The target was a DNA glycosylase/AP lyase H2TH DNA-binding domain-containing protein from Actinomycetota.

Target sequence: MDQARLAGVGNLIADEALWKAGLDPRRPASSLTTAETRRLHRHLRAVVSDLLERGGSHLGDLLAARVPGGRCPRDGEPLARDQVGGRTTWWCPRHQR

Starting binder: MKKKTKKEILLELAEQALDALFLFLLFISKSSSDNGDDKKDETIFEVIFEFADFFELLLKELE

Predicted starting complex, target first:
């Protein structure tokens, strides 16, 4: 089995949901407010549903931008990149807090 | 006899897992204990990724 393909789905889900929810991936999980947790839950549901129902048709904008020199599709900010838990994550430092 | 598609089964399982994740996140944010949570200091990215690992395994089993 191609490990990169399976890990790609998990990375995709995490990066997309956090980008949509406006949350910095490096936040401690325990630091989220109730409102932030509800927002993340909603966006996680939407991302998973899109993958299963529509093959991920609404995920392409951020997915394509996750390259060196890539910019946030919402606001044009250069995307940040870092290793978190041994995995690369990309986020917009302007609106993901 | 039920005629649930594989897709419907995955959505139901995913919904249940996401609801459990939601409750877990609410619990750890309300629980300010120092040693009570194994997820206390993990980043939100890592927590989601653990869920996504389970989800990917589930997809493989249902294919």
């Amino acid at each position: 089995m191609d490990q990169a393909r399976l890990a790609g789905v998990g990375n995709l889900i995490a990066d997309e949901a956090l980008w949509k929810a406006g949350l910095d991936p490096r936040r401690p999980a325990s630091s989220l407010t109730t409102a932030e947790t509800r927002r993340l839950h909603r966006h996680l549901r939407a991302v998973v549903s899109d993958l299963l129902e529509r093959g991920g048709s609404h995920l392409g904008d951020l997915l394509a931008a996750r390259v060196p020199g890539g910019r946030c599709p919402r606001d044009g900010e250069p995307l940040a990149r870092d290793q978190v838990g041994g995995r690369t994550t990309w986020w917009c430092p302007r609106h993901q807090r | 006899m039920k005629k649930k598609t594989k897709k419907e089964i995955l959505l139901e399982l995913a919904e249940q897992a996401l609801d459990a994740l939601f409750l877990f996140l609410l619990f750890i944010s309300k629980s300010s204990s120092d040693n009570g949570d194994d997820k206390k200091d993990e980043t939100i990215f890592e927590v989601i990724f653990e869920f996504a690992d389970f989800f990917e395994l589930l997809l493989k089993e249902l294919e």

Every structure and outcome here was predicted by a model, not measured in an experiment.

The first design, Glu46Met/Ile48Ala, was predicted to be tolerated, and the starting binder remained the parent. Methionine lay against the target's Val84 and Gly85, as glutamate had. Alanine kept target Ala14 and Leu44 but no longer reached Leu18 or Leu40, suggesting that this hydrophobic patch did not need complete filling.

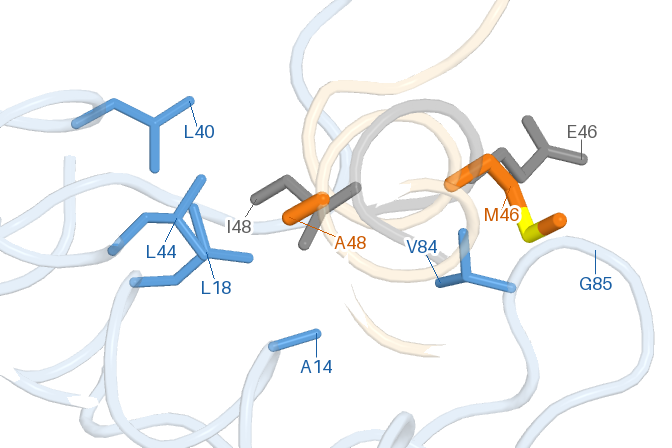
Ile48Ala and Glu46Met, with old side chains in gray, new ones in orange and target residues, including Ala14, Leu44 and Val84, in blue. Dashes in these pictures mark polar contacts in a single prediction; a bond that most other predictions lack is treated as absent in the text.

Ile44Val/Glu56Gln came out level with the parent. The shorter valine gave up target Ala29 and Leu40 but preserved the backbone hydrogen bond to Arg27. At binder position 56, a hydrogen bond to the target backbone shifted from Gly10 to Leu6.

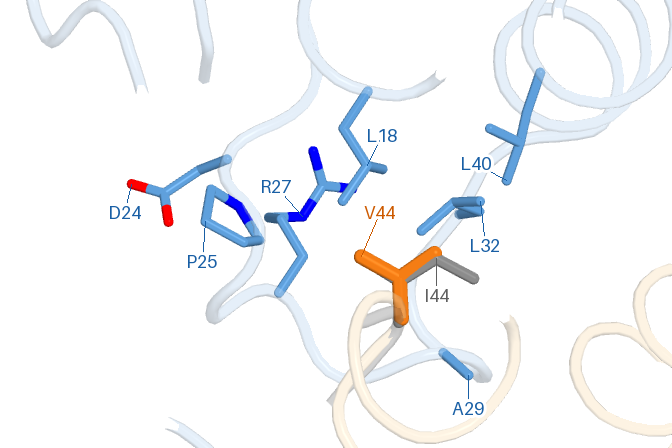
Ile44Val among target Leu18, Pro25, Arg27, Ala29, Leu32 and Leu40.

With Phe49Leu/Glu63Gln, the modelled interface improved, and this design became the parent. Leucine touched the same target residues as phenylalanine, Gly10, Asn11 and Arg87, while binder Asp53 gained a salt bridge to Arg87. Perhaps removing the ring made room for that pairing. However, the previously unengaged position 63 also gained a hydrogen bond to the backbone of target Met1, so neither mutation could take sole credit.

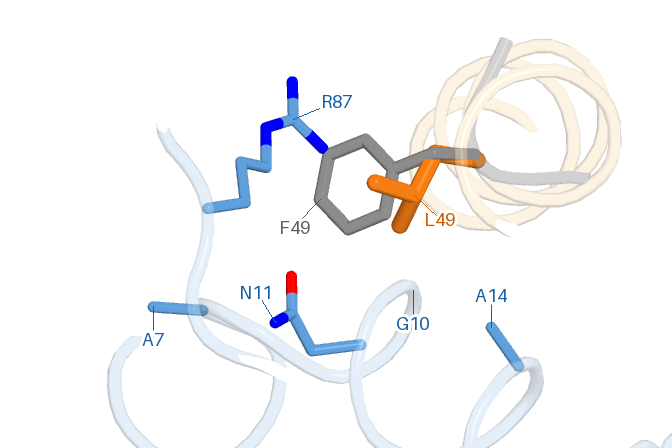
Phe49Leu beside target Gly10, Asn11 and Arg87.

Leu18Phe/Leu21Tyr fell far behind in the prediction. Binder Leu18 had nestled against Leu44, Arg45 and Val48 on a target helix, and phenylalanine traded Val48 for His41. Tyr21 found no stable partner where leucine had grazed target Leu44. Binder Phe22 and Leu25 both lost target Thr37, as though the added bulk had displaced the first helix.

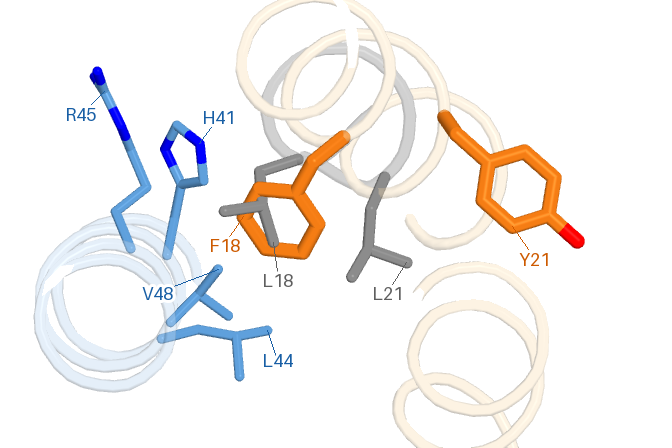
Leu18Phe and Leu21Tyr facing target His41, Leu44, Arg45 and Val48.

Phe22Leu/Ile44Lys was predicted to be severely damaging. The binder could no longer be placed reliably, leaving no new contacts to interpret. Its Ile44 had occupied a pocket formed by target Leu18, Pro25, Ala29, Leu32 and Leu40. Burying a charge there was a plausible cause, although the lysine was not tested alone.

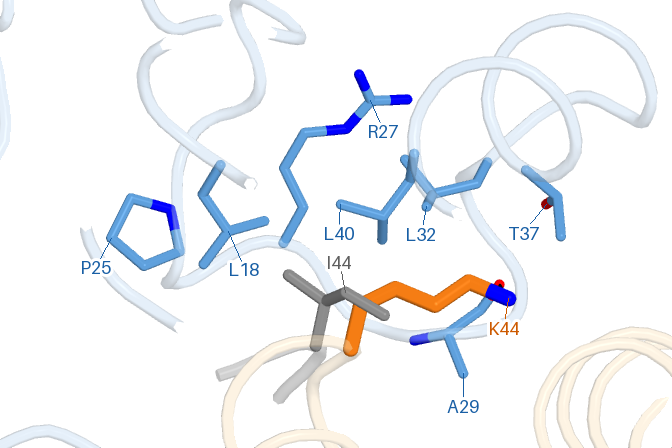
Ile44Lys with target Leu18, Pro25, Ala29, Leu32 and Leu40.

Phe22Ala/Lys60Asn made little difference to the prediction. Alanine retained target His41 while giving up Thr37 and Arg38, and binder position 60 still only brushed target Gln3 and Leu6. The ring at 22 thus seemed dispensable, which pointed further toward lysine as the problem in the previous design.

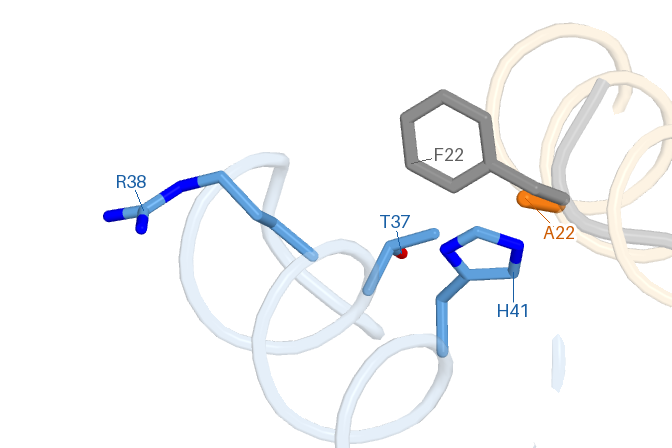
Phe22Ala opposite target Thr37, Arg38 and His41.

With Leu18Tyr/Leu62Ile, the modelled interface deteriorated sharply. Tyrosine kept target Leu44 and Val48 but lost Arg45, and binder Phe51 came away from Val48. Position 62 had no lasting contact before or after. Both designs with a ring at binder position 18 had now fared badly, suggesting limited room against the target helix.

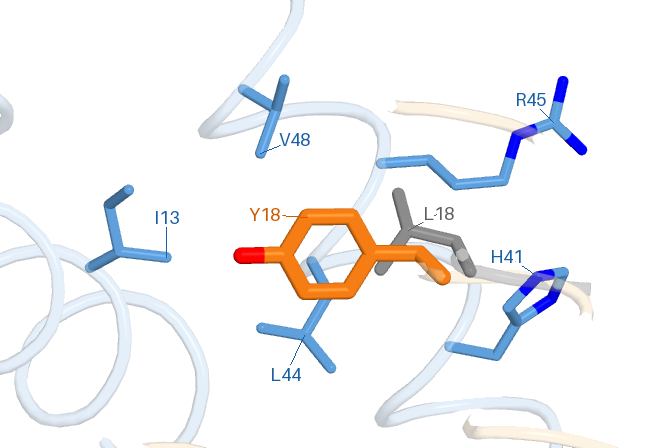
Leu18Tyr beside target Leu44, Arg45 and Val48.

Thr43Asp/Lys60Leu was predicted to be tolerated, without displacing the parent. Aspartate sat against target Arg26 and Val84 as threonine had, its charge bringing no evident benefit despite the nearby arginine. Leu60 settled onto target Leu6, but the closer contact yielded no overall gain.

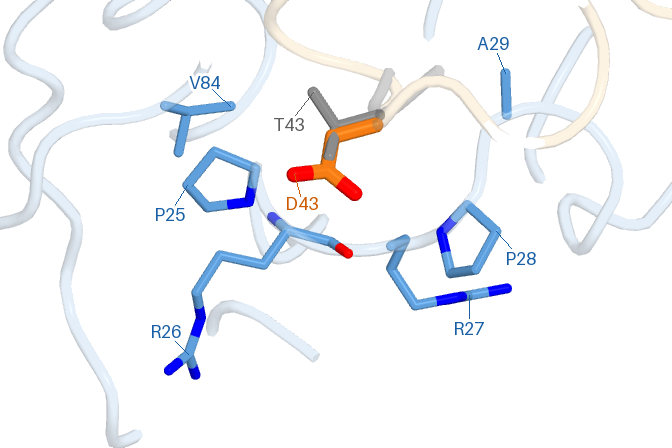
Thr43Asp near target Arg26 and Val84.

Phe45Tyr/Leu59Tyr finished about even in the prediction. Tyr45 preserved the ring's packing and added hydrogen bonds to target Asn11 and the backbone of Thr88, while binder position 59 switched from target Leu6 to Leu51. Losses elsewhere, including the hydrogen bond between binder Asp19 and target His41, may have offset the additions.

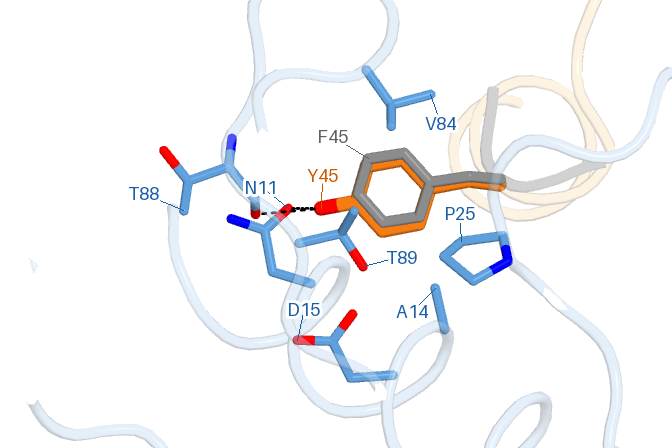
Phe45Tyr among target Asn11, Ala14, Pro25, Val84 and Thr88.

Lys7Gln/Ala52Val came out behind in the prediction. Glutamine formed a hydrogen bond to the backbone of target Leu52, which lysine had only skimmed, and valine reached target Ile13 as well as Gly10. Yet binder Phe51 lost target Val48, and binder Leu59 lost target Leu6. A branched side chain so close to Gly10 may have propped the second helix away.

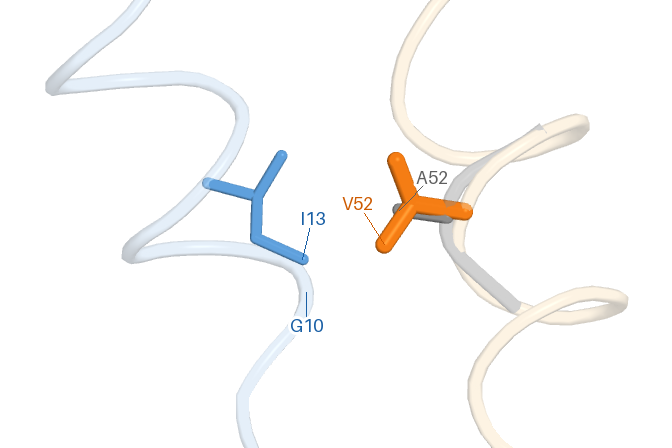
Ala52Val facing target Gly10 and Ile13.

Leu18Ile/Ala52Gly was predicted to be advantageous, and both mutations passed into the new parent. Isoleucine kept leucine's target partners, Leu44, Arg45 and Val48, whereas glycine made only faint contact with Gly10. Binder Phe51 gained target Leu44 as binder Ile48 lost it, and Glu56 gained target Gly8. Glycine usually destabilizes a helix, but here it may have allowed a closer approach, consistent with the valine result. Its effect could not be separated from that of isoleucine.

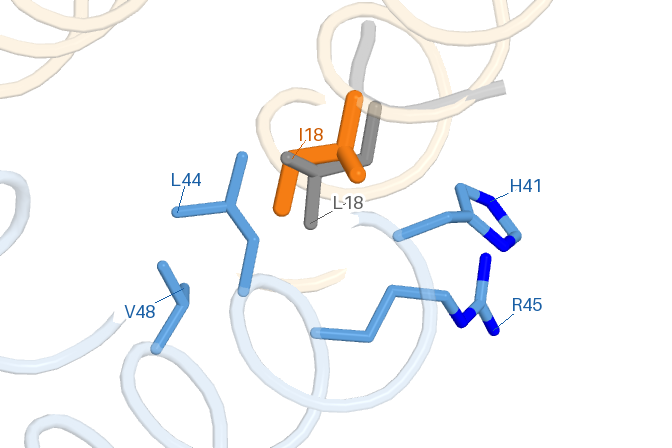
Leu18Ile against target Leu44, Arg45 and Val48.

The modelled interface deteriorated with Ser32Leu/Glu56His. In the parent, Glu56 made hydrogen bonds to the backbone of target Gly8, Val9 and Gly10, at the start of a helix, where exposed amides typically suit a carboxylate. Histidine lost these bonds and rested on target Leu6 and Val9. Binder Leu32 made firmer contact with target Ser30 than serine had, while binder Val47 lost target Ala29.

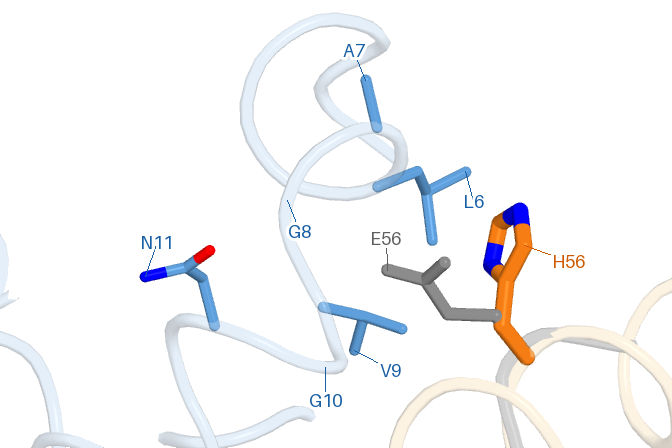
Glu56His beside the target stretch from Leu6 to Asn11.

Glu15Phe/Glu56Gln was tolerated in the prediction. Phenylalanine still leaned on target Arg45, though without the salt bridge. Glutamine lost the backbone hydrogen bonds and touched target Leu6 and Val9, just as histidine had, so losing those bonds could not by itself explain the preceding setback.

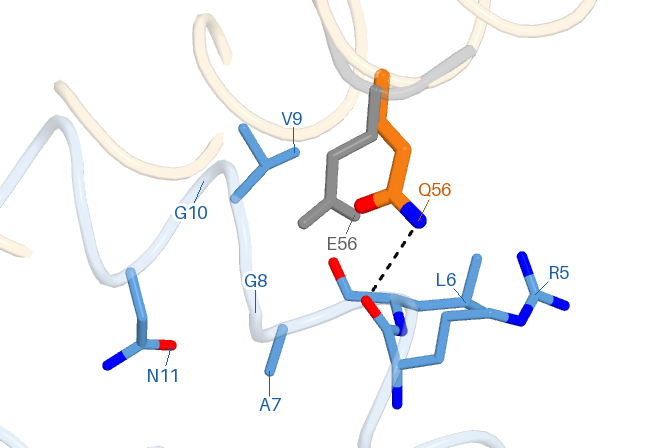
Glu56Gln alongside target Leu6, Gly8, Val9 and Gly10.

Glu42Lys/Glu56Gln left the prediction essentially unchanged. Binder position 42 held target Ala29 through a hydrogen bond between backbones, which probably explained its indifference to charge reversal. Gln56 again lacked glutamate's hydrogen bonds and kept only target Val9.

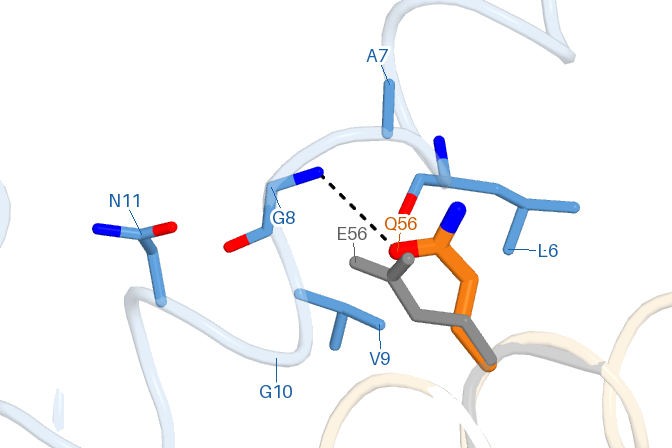
Glu56Gln near target Gly8, Val9 and Gly10.

Lys40Ala/Ile44Val came out neither ahead nor behind. Alanine's backbone formed a hydrogen bond to target Ser30, which lysine had scarcely met. Valine again surrendered target Ala29 and Leu40 while retaining Leu18, Pro25, Leu32 and the bond to Arg27, so the pocket appeared to accept a slightly smaller hydrophobic residue.

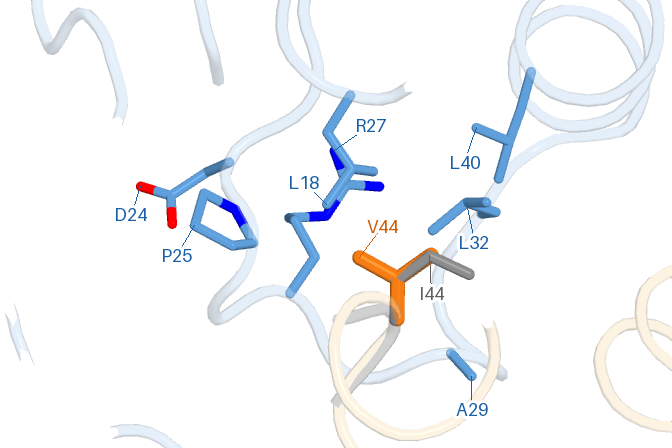
Ile44Val with target Leu18, Pro25, Arg27 and Leu32.

Phe45Tyr/Glu56Leu was predicted to be damaging. Tyrosine kept the ring's contacts and bonded to the backbone of target Thr88, while leucine exchanged glutamate's hydrogen bonds for packing against target Leu6 and Val9. Since Tyr45 had been tolerated in another background, leucine was the likelier cause, although the contacts did not explain why glutamine fared better.

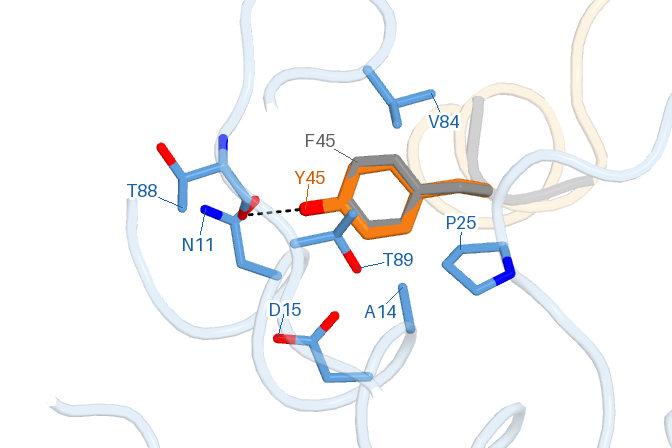
Phe45Tyr surrounded by target Ala14, Pro25, Val84, Thr88 and Thr89.

The best design overall therefore carried Leu18Ile/Phe49Leu/Ala52Gly/Glu63Gln. It came out far ahead of the starting binder in the prediction, with a confidently modelled interface.

Final binder: MKKKTKKEILLELAEQAIDALFLFLLFISKSSSDNGDDKKDETIFEVILEFGDFFELLLKELQ

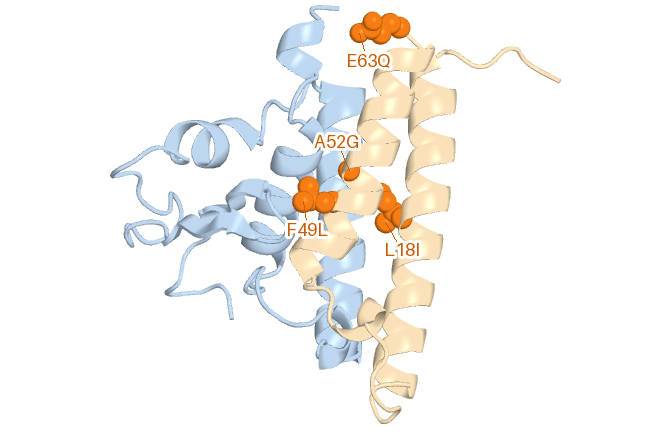
The final complex, with the target in pale blue, the binder in pale orange and the mutated side chains as orange spheres.

For this target, the predictions favored an aliphatic residue at binder position 18, against target Leu44, Arg45 and Val48. They favored isoleucine or valine at binder position 44 and accepted phenylalanine or tyrosine at 45, with these two backbones bonded to target Arg27 and Pro25. Binder Phe51 and Phe55, never mutated, extended the hydrophobic surface around target Val48. The gains came from binder Ile18 together with Gly52, and from Leu49 together with Gln63, the latter pair accompanied by a salt bridge from Asp53 to target Arg87. At binder position 56, glutamate or glutamine suited the start of the target helix.

The changes to avoid, each inferred from paired mutations, were aromatic rings at binder position 18, lysine at 44, added bulk at 52, and histidine or leucine at 56. Binder positions 15, 22, 40, 42, 43, 46, 48, 59 and 60 appeared more forgiving, and extra contacts alone did not ensure a better prediction.